Biochemist: The feature that stands out on this target is a phenylalanine at the second-to-last position of its chain, the aromatic centre of the surface our binder covers. The target is Tyrosine specific protein phosphatases domain-containing protein, possibly one domain of it.
Target sequence: MSGYPPGPFEIQWALVDELAKSPRPGYPERQGIGTDEVDVWIEKIRGMGIKSIICFLSDDQLPFYSGLPSGLIQYYRDAGFDVAHIPEDDYKTPPLSEEGVRESVTSFERLQKPVLVHCSAGLARTGMAIDAILFS
The binder is a nanobody, and we count residues straight along each chain.
Starting binder: EVQLVESGGGLVQPGGSLRLSCAASGYTISGLAMGWYRQAPGKGREFVAAILGYDRFLYADSVKGRFTISRDNSKNTVYLQMNSLRAEDTAVYYCAARRSSEIGPGYWGQGTQVTVSS

Modelled complex:
């Protein structure tokens, strides 16, 4: 029985057919996340037509995906997504560094649309990136 | 309803400076992402600069190092300090704002003309 709490913060468009946001696959689990959880999430975003992913997970958050053979970022790429990995520490104020804001915009410009952006919960780092992208 | 009023445009010689202001009403600017766009004759509207939450900034490459965006929350106003102006900076400058749940900037001012000419 999964302890994952379903909530109102599911995968959603910030700009229809161009830009989506999400919590990370398997959120809020913090260890042992593997193909069961990640594949469900991948199939949802594939069904939305997502082509690329911007991921803000830091180096200390990627090990949550120990159930994947080569880690989350490579798993995305093996599944056919273009990926920009912009590691940014969680629980910081501001949520993104100046460089992280800049890379969010430049990555969105170069990546094949639609693009999905996620951090951990899909709120702070993702929200700032969405604001930056929509303004540019 | 957010309303934006630009001021500070004018005629200036190359190398000169101007400071644009954008006074907001109907919402506190600390809860908005705000920025400046410009439109030169015969061209589309282009991004110039933005100030996001936590005072994070974005600049178009063409203005980096010459323009500075800032805000004064007590006056509910955003500024664009434009230095080292060039003829190609000639445009109507528009203030824009968005609330976090809206597609695109959301709100626009009426624009203020900046003309860089000898």
């Amino acid at each position: 029985m999964s302890g994952y709490p379903p909530g109102p913060f599911e995968i959603q468009w910030a700009l229809v057919d161009e830009l989506a946001k999400s919590p990370r696959p398997g959120y809020p689990e913090r260890q042992g996340i593997g193909t069961d959880e990640v594949d469900v999430w991948i199939e949802k975003i594939r069904g939305m037509g997502i082509k690329s992913i911007i991921c803000f997970l830091s180096d200390d958050q990627l090990p949550f995906y120990s159930g994947l053979p080569s880690g989350l970022i490579q798993y995305y790429r093996d599944a056919g997504f273009d990926v920009a990995h912009i590691p940014e520490d969680d629980y910081k104020t501001p949520p993104l560094s100046e460089e992280g804001v800049r890379e969010s915009v430049t990555s969105f410009e170069r990546l094949q649309k639609p693009v999905l952006v996620h951090c951990s919960a899909g709120l702070a780092r993702t929200g700032m990136a969405i604001d930056a992208i929509l303004f540019s | 309803e957010v309303q934006l009023v630009e001021s500070g445009g004018g005629l200036v010689q190359p190398g000169g400076s101007l400071r644009l202001s954008c006074a907001a009403s109907g919402y506190t600017i600390s809860g908005l992402a705000m920025g400046w766009y410009r439109q030169a004759p015969g061209k589309g509207r282009e991004f110039v600069a933005a100030i996001l939450g936590y005072d994070r900034f974005l600049y178009a490459d063409s203005v980096k190092g010459r323009f500075t965006i800032s805000r004064d929350n007590s006056k509910n106003t955003v500024y664009l300090q434009m230095n080292s102006l060039r003829a190609e900076d000639t445009a109507v400058y528009y203030c824009a704002a968005r609330r976090s749940s809206e597609i695109g900037p959301g709100y626009w001012g009426q624009g203020t003309q900046v003309t860089v000419s000898s």
How should I take what you tell me about it?

Structural biologist: As prediction. The structures and the effects on binding are all calculated; nobody has measured them. In the starting model, the binder's Ala33, Tyr37, Ala50 and Arg98 all pack against that target residue, Phe135. Tyr37's side chain also hydrogen-bonds to its backbone.

Biochemist: Start in CDR2, with the Ala50Leu/Tyr54Phe mutant. Ala50 packs on target Phe135, while Tyr54 lies over target Thr93, Pro94, Pro95 and Met128. What does this pair do to the binder's predicted affinity?

Structural biologist: Lowers it, so the start remains the running best. Leu50 reaches target Ala132 as well as Phe135, but Phe54 loses Met128 and Ala33 loses Phe135. Phe54 also lacks tyrosine's hydroxyl, which may matter, though the pair can't tell us which replacement does the harm.

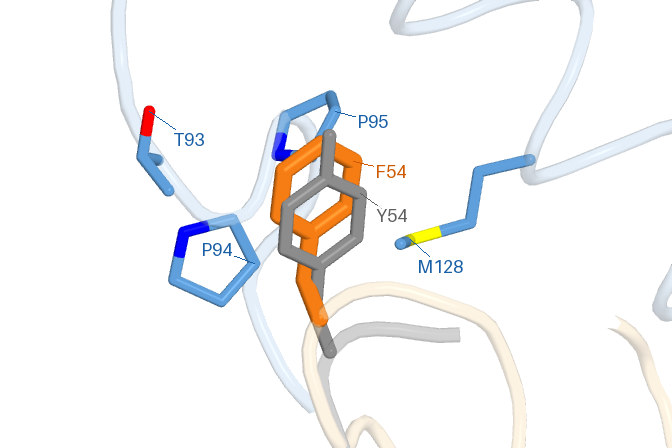
Tyr54 (gray) and its replacement Phe54 (orange) beside target residues Thr93, Pro94, Pro95 and Met128 (blue). Throughout, dashed lines are the polar contacts of just the one model drawn; the text goes by what most predictions agree on, which may be fewer bonds.

Biochemist: Now Gly35Asn/Tyr54Phe/Gly104Met. Gly35, in CDR1, only grazes target Phe135; Tyr54 has the contacts we just described; Gly104, in CDR3, has no steady contact. What's this mutant likely to do to binding?

Structural biologist: Likely diminish it, and by a large margin in the predictions. The start stays. The model doesn't settle on one placement for this mutant, so there are no new contacts to read. Phe54 also appears in the previous, milder loss, so I suspect the bulkier residues at 35 or 104 add to the damage, but nothing separates them.

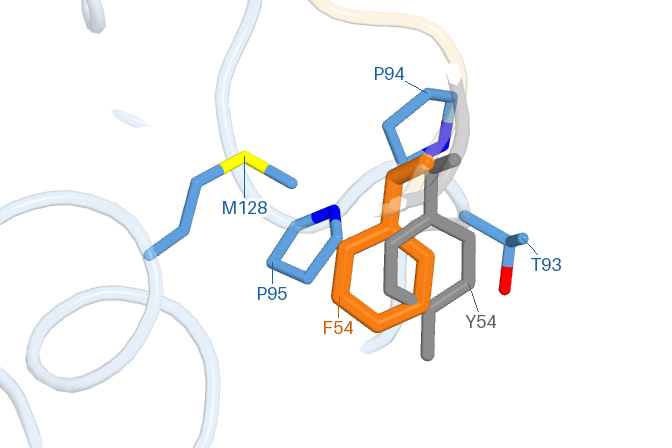
Tyr54Phe near target Thr93, Pro94, Pro95 and Met128, with the variant laid onto the earlier design's pose.

Biochemist: Next is a single replacement in CDR3, Ile103Leu. Ile103 just grazes target Ala14. We are deciding which designs to keep, so should this mutant bind the target worse than the running best?

Structural biologist: Yes, it is predicted to be worse, and the start is kept. Oddly, Leu103 packs on target Ala14 and Leu15, which is more contact than before. The contacts don't explain the loss. Isoleucine and leucine are equally greasy and differ only in shape.

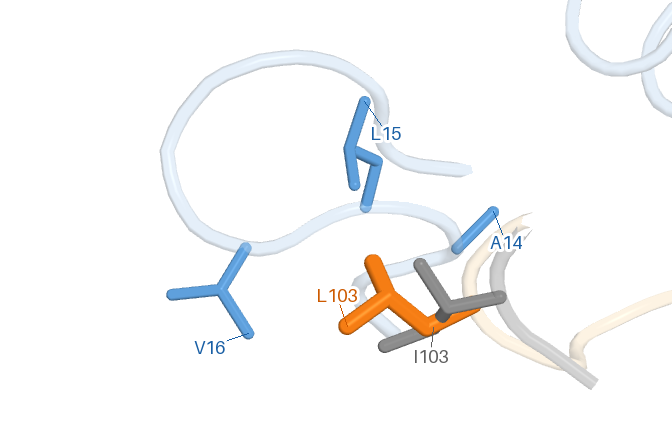
Ile103Leu beside target residues Ala14, Leu15 and Val16.

Biochemist: Back to CDR2 for Leu52Phe. Leu52 packs on target Asp131 and Ala132. Is this mutant likely to gain or lose affinity?

Structural biologist: Likely to lose affinity, by the prediction, so the start still leads. Phe52 keeps both target contacts, and the binder's Ala96 newly packs on target Phe135. One possible reason is size: a flat ring is bulkier than leucine and may fit this spot less comfortably.

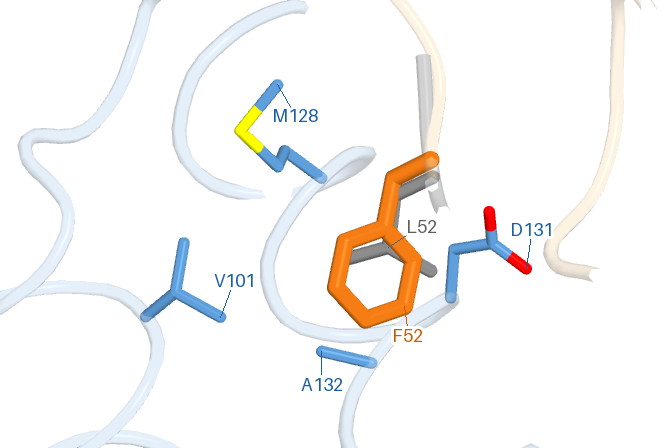
Leu52Phe with target residues Val101, Met128, Asp131 and Ala132.

Biochemist: Consider Gly35Trp/Glu102Asp. Gly35 grazes target Phe135, and Glu102, in CDR3, grazes target Leu134. Is this mutant worse at binding than the running best?

Structural biologist: Yes, far worse in the predictions, and the start carries on. Again there is no dependable placement to inspect. Swapping glycine for tryptophan is the largest jump in side-chain size available, so crowding at 35 is a fair suspicion. Glu102Asp keeps the charge and shortens the side chain, but its share is unknown.

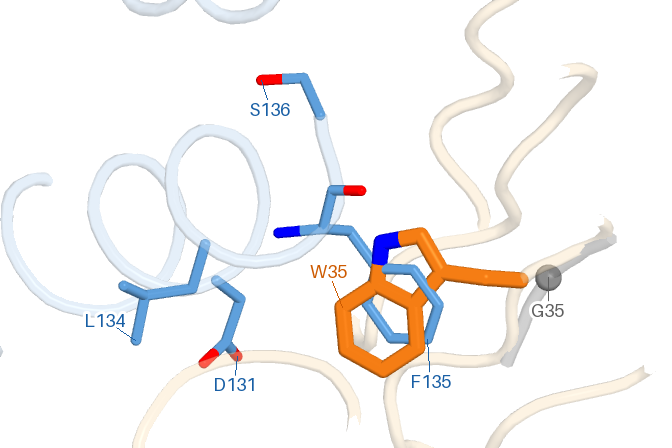
Gly35Trp near target Asp131, Leu134, Phe135 and Ser136, with the variant laid onto the earlier design's pose.

Biochemist: Let's take position 54 by itself, with Tyr54Ile. The tyrosine still covers target Thr93, Pro94, Pro95 and Met128. I hope you don't mind my asking, but does this replacement reduce how well the binder holds on?

Structural biologist: Yes, the hold is predicted to be much reduced, and the start stays in front. The model offers no trustworthy pose for Ile54. Because this is a lone replacement, the loss belongs to it. Isoleucine is greasy but has neither ring nor hydroxyl, and that ring probably suits the prolines.

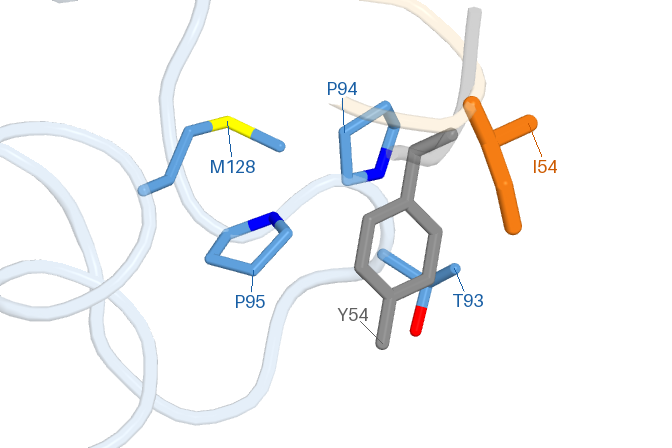
Tyr54Ile near target Thr93, Pro94, Pro95 and Met128, with the variant laid onto the earlier design's pose.

Biochemist: Now Ile29Val/Tyr54Gly/Ile103Val. Ile29, in CDR1, has no steady target contact; Tyr54 has its usual four; Ile103 grazes target Ala14. What does the trio do to affinity?

Structural biologist: Lowers it sharply, according to the predictions, so the start is still the reference. The new arrangement can't be modelled with confidence. Glycine has no side chain to cover the prolines, so position 54 is the likeliest culprit, though the two valines aren't tested apart from it.

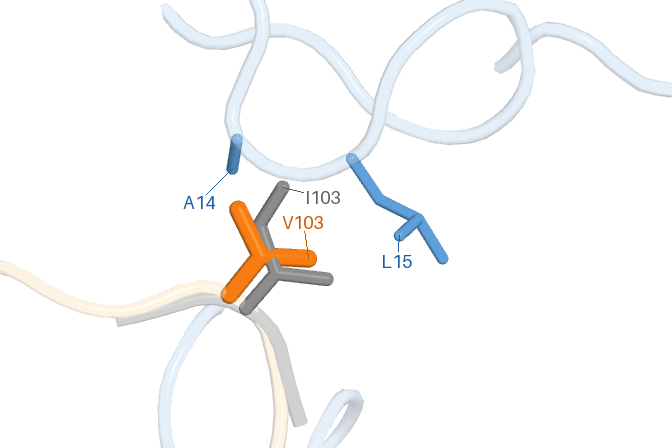
Ile103Val near target Ala14 and Leu15, with the variant laid onto the earlier design's pose.

Biochemist: In CDR3, Arg98Gln. Arg98 packs on target Leu134 and Phe135. What's that likely to do to binding?

Structural biologist: Likely diminish it, with a large predicted loss. The start holds its place. No reliable pose emerges for Gln98. Glutamine is polar but shorter and uncharged, so losing arginine's length and positive charge, with target Asp131 in the neighbourhood, is a plausible reason.

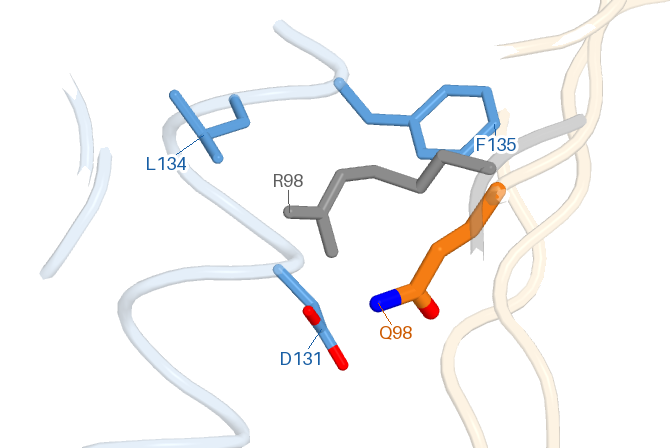
Arg98Gln near target Asp131, Leu134 and Phe135, with the variant laid onto the earlier design's pose.

Biochemist: Two replacements in CDR2, Tyr54Met/Leu58Trp. Tyr54 covers Thr93, Pro94, Pro95 and Met128 of the target; Leu58 packs on target Val101 and Ala132. We have to choose designs to keep, so may I ask whether this one should bind worse than the running best?

Structural biologist: Yes, far worse by prediction, and the start is retained. The modelled complex is too uncertain to give contacts. Trp58 is much bulkier than leucine and Met54 has no ring, so either could be responsible; the pair alone doesn't say.

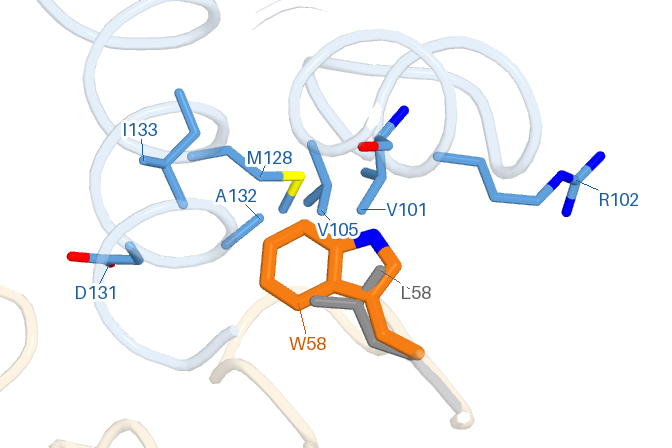
Leu58Trp near target Val101, Arg102, Val105, Met128, Asp131, Ala132 and Ile133, with the variant laid onto the earlier design's pose.

Biochemist: Then separate them: Tyr54Met alone, giving up the same tyrosine contacts with Thr93, Pro94, Pro95 and Met128. Is it likely to gain or lose affinity?

Structural biologist: Likely to lose affinity, again by a wide predicted margin, so the start remains. There is no settled pose here either. Met54 is enough to cause a large loss without Trp58, whose own effect stays unknown. Methionine is long and greasy, so greasiness alone doesn't seem to replace an aromatic ring here.

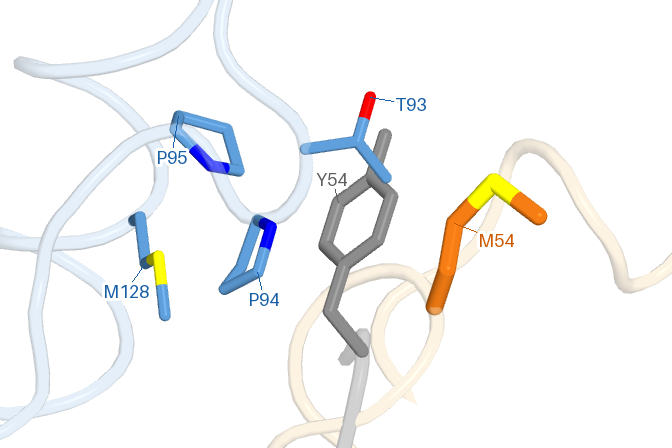
Tyr54Met with target residues Thr93, Pro94, Pro95 and Met128.

Biochemist: On to CDR3 and Ser101Phe. Ser101 makes no steady contact with the target. Is this mutant worse at binding than the running best?

Structural biologist: No, it's predicted to be better, and it becomes the running best, so Phe101 is carried forward. Phe101 packs on target Gly127 and Met128, and its backbone hydrogen-bonds to target Asp131. The binder's Ile103 also now packs on target Lys21. A large aromatic side chain probably covers greasy surface that a small polar serine leaves open.

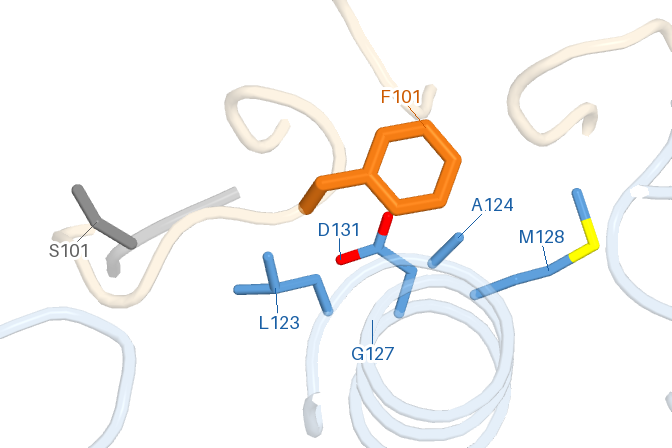
Ser101Phe near target Leu123, Ala124, Gly127, Met128 and Asp131, with the old binder laid onto the new pose.

Biochemist: With Phe101 in place, try Phe57Pro/Gly106Phe. Neither Phe57, in CDR2, nor Gly106, in CDR3, has a steady target contact. Does this pair loosen the binder's hold?

Structural biologist: No, the hold is predicted to become firmer, and both replacements are carried forward. Phe106 packs on target Leu134 and Phe135, while Pro57 only brushes target Glu98. Arg98 gives up Leu134 but forms a salt bridge with target Asp131, and Phe101 adds target Ala124. Phe106's new greasy contact is the likelier source of the gain, but the two aren't separated.

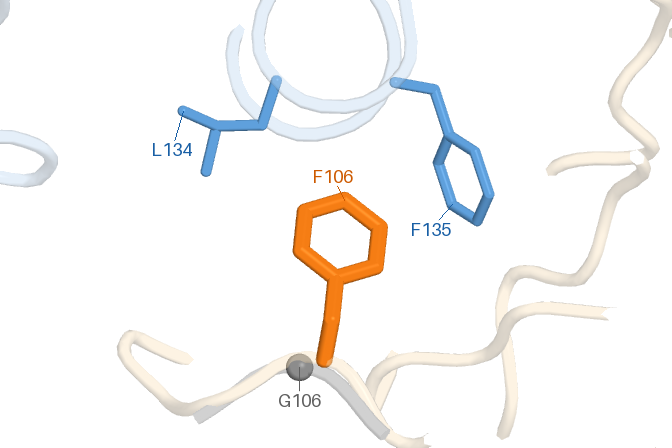
Gly106Phe beside target residues Leu134 and Phe135.

Biochemist: Ile103Leu again, now on this newer background, where Ile103 packs on target Ala14 and Lys21. What does it do to affinity this time?

Structural biologist: Nothing meaningful; predicted affinity holds steady, and Ile103 stays in the running best for now. Leu103 keeps Ala14 and Lys21 and adds target Gln12. The same replacement is predicted to hurt the starting binder, so its effect seems to depend on the surrounding residues.

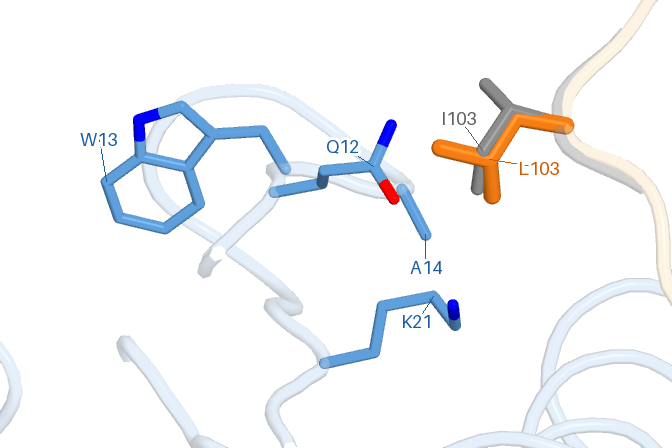
Ile103Leu with target residues Gln12, Trp13, Ala14 and Lys21.

Biochemist: Next, Ile29Val/Arg56Val/Ile103Leu. Ile29 has no steady contact, and Ile103 has the two you just gave. Arg56, in CDR2, packs on target Pro94, Ser97, Glu98 and Met128, forms a salt bridge with Glu98, and hydrogen-bonds to the backbone of Leu96. What's this mutant likely to do?

Structural biologist: Likely enhance binding, by the prediction, and all three replacements are carried forward. Val56 gives up the salt bridge, the hydrogen bond and Ser97, but packs on target Pro94, Glu98, Val101 and Met128. Leu52 gains Val101 and Met128, Pro57 packs on Glu98, and Leu103 adds Gln12. Val29 still touches nothing steadily. Since Leu103 alone is neutral here, Val56 may be the main contributor, perhaps because a greasy side chain suits Val101 and Met128. The trio doesn't prove it.

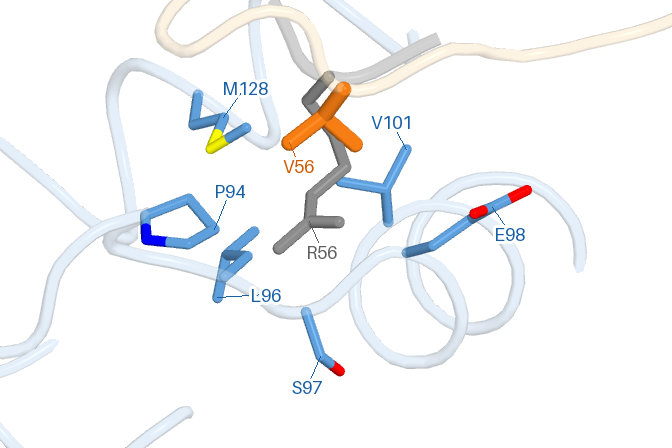
Arg56Val with target residues Pro94, Leu96, Ser97, Glu98, Val101 and Met128.

Biochemist: One more pair, Gly53Ala/Ser100Met. Gly53, in CDR2, grazes target Met128; Ser100, in CDR3, grazes target Asp131. Should this mutant bind worse than the running best?

Structural biologist: No, it's predicted to be about the same, so neither replacement is adopted. Ala53 and Met100 still only graze those residues. Ala33 loses Asp131, Leu52 loses Met128 and Phe101 loses Pro95, yet the prediction barely moves, and the contacts don't say why.

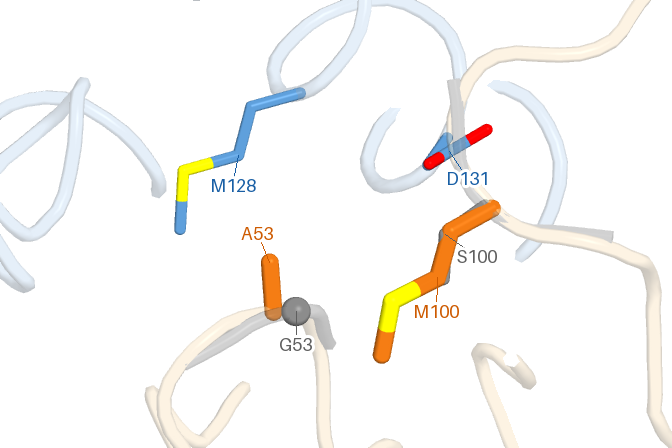
Gly53Ala and Ser100Met with target residues Met128 and Asp131.

Biochemist: So which binder comes out on top overall?

Structural biologist: The one carrying Ile29Val, Arg56Val, Phe57Pro, Ser101Phe, Ile103Leu and Gly106Phe, predicted to bind far better than the start.
Final binder: EVQLVESGGGLVQPGGSLRLSCAASGYTVSGLAMGWYRQAPGKGREFVAAILGYDVPLYADSVKGRFTISRDNSKNTVYLQMNSLRAEDTAVYYCAARRSFELGPFYWGQGTQVTVSS

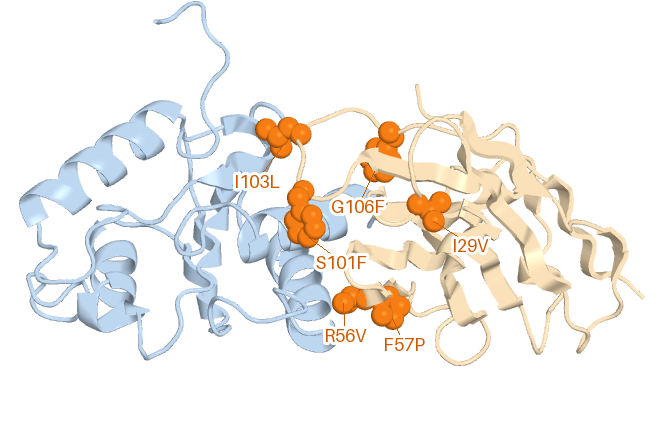
The whole final complex, with the target in pale blue, the binder in pale orange and the side chains that differ from the start as orange spheres.

Biochemist: What does this target want from a binder, then?

Structural biologist: The predictions favor greasy and aromatic side chains over most of the surface, with a positive charge in one place. Around target Phe135, they favor Phe106, Ala50 and Tyr37, whose side chain hydrogen-bonds to Phe135's backbone. Arg98 belongs there too: it packs on Phe135 and pairs with Asp131, and its one tested replacement, glutamine, costs a great deal.

Biochemist: And CDR2?

Structural biologist: Keep Tyr54 against Thr93, Pro94 and Pro95. Isoleucine and methionine each fail badly alone, and the mutants with phenylalanine or glycine there also lose, though in company. Leucine beats phenylalanine at 52. Valine at 56 looks favorable despite the lost salt bridge, with the doubt that it arrives in a trio.

Biochemist: The rest of CDR3?

Structural biologist: Phe101 is the clearest gain, since it is tested alone, and it fills the area around Ala124, Gly127 and Met128. At 103, leucine is acceptable in the improved binder but not in the original, so retest such swaps as the background changes. I'd avoid bulk at Gly35, where both mutants carrying it fall far, though never by that change alone.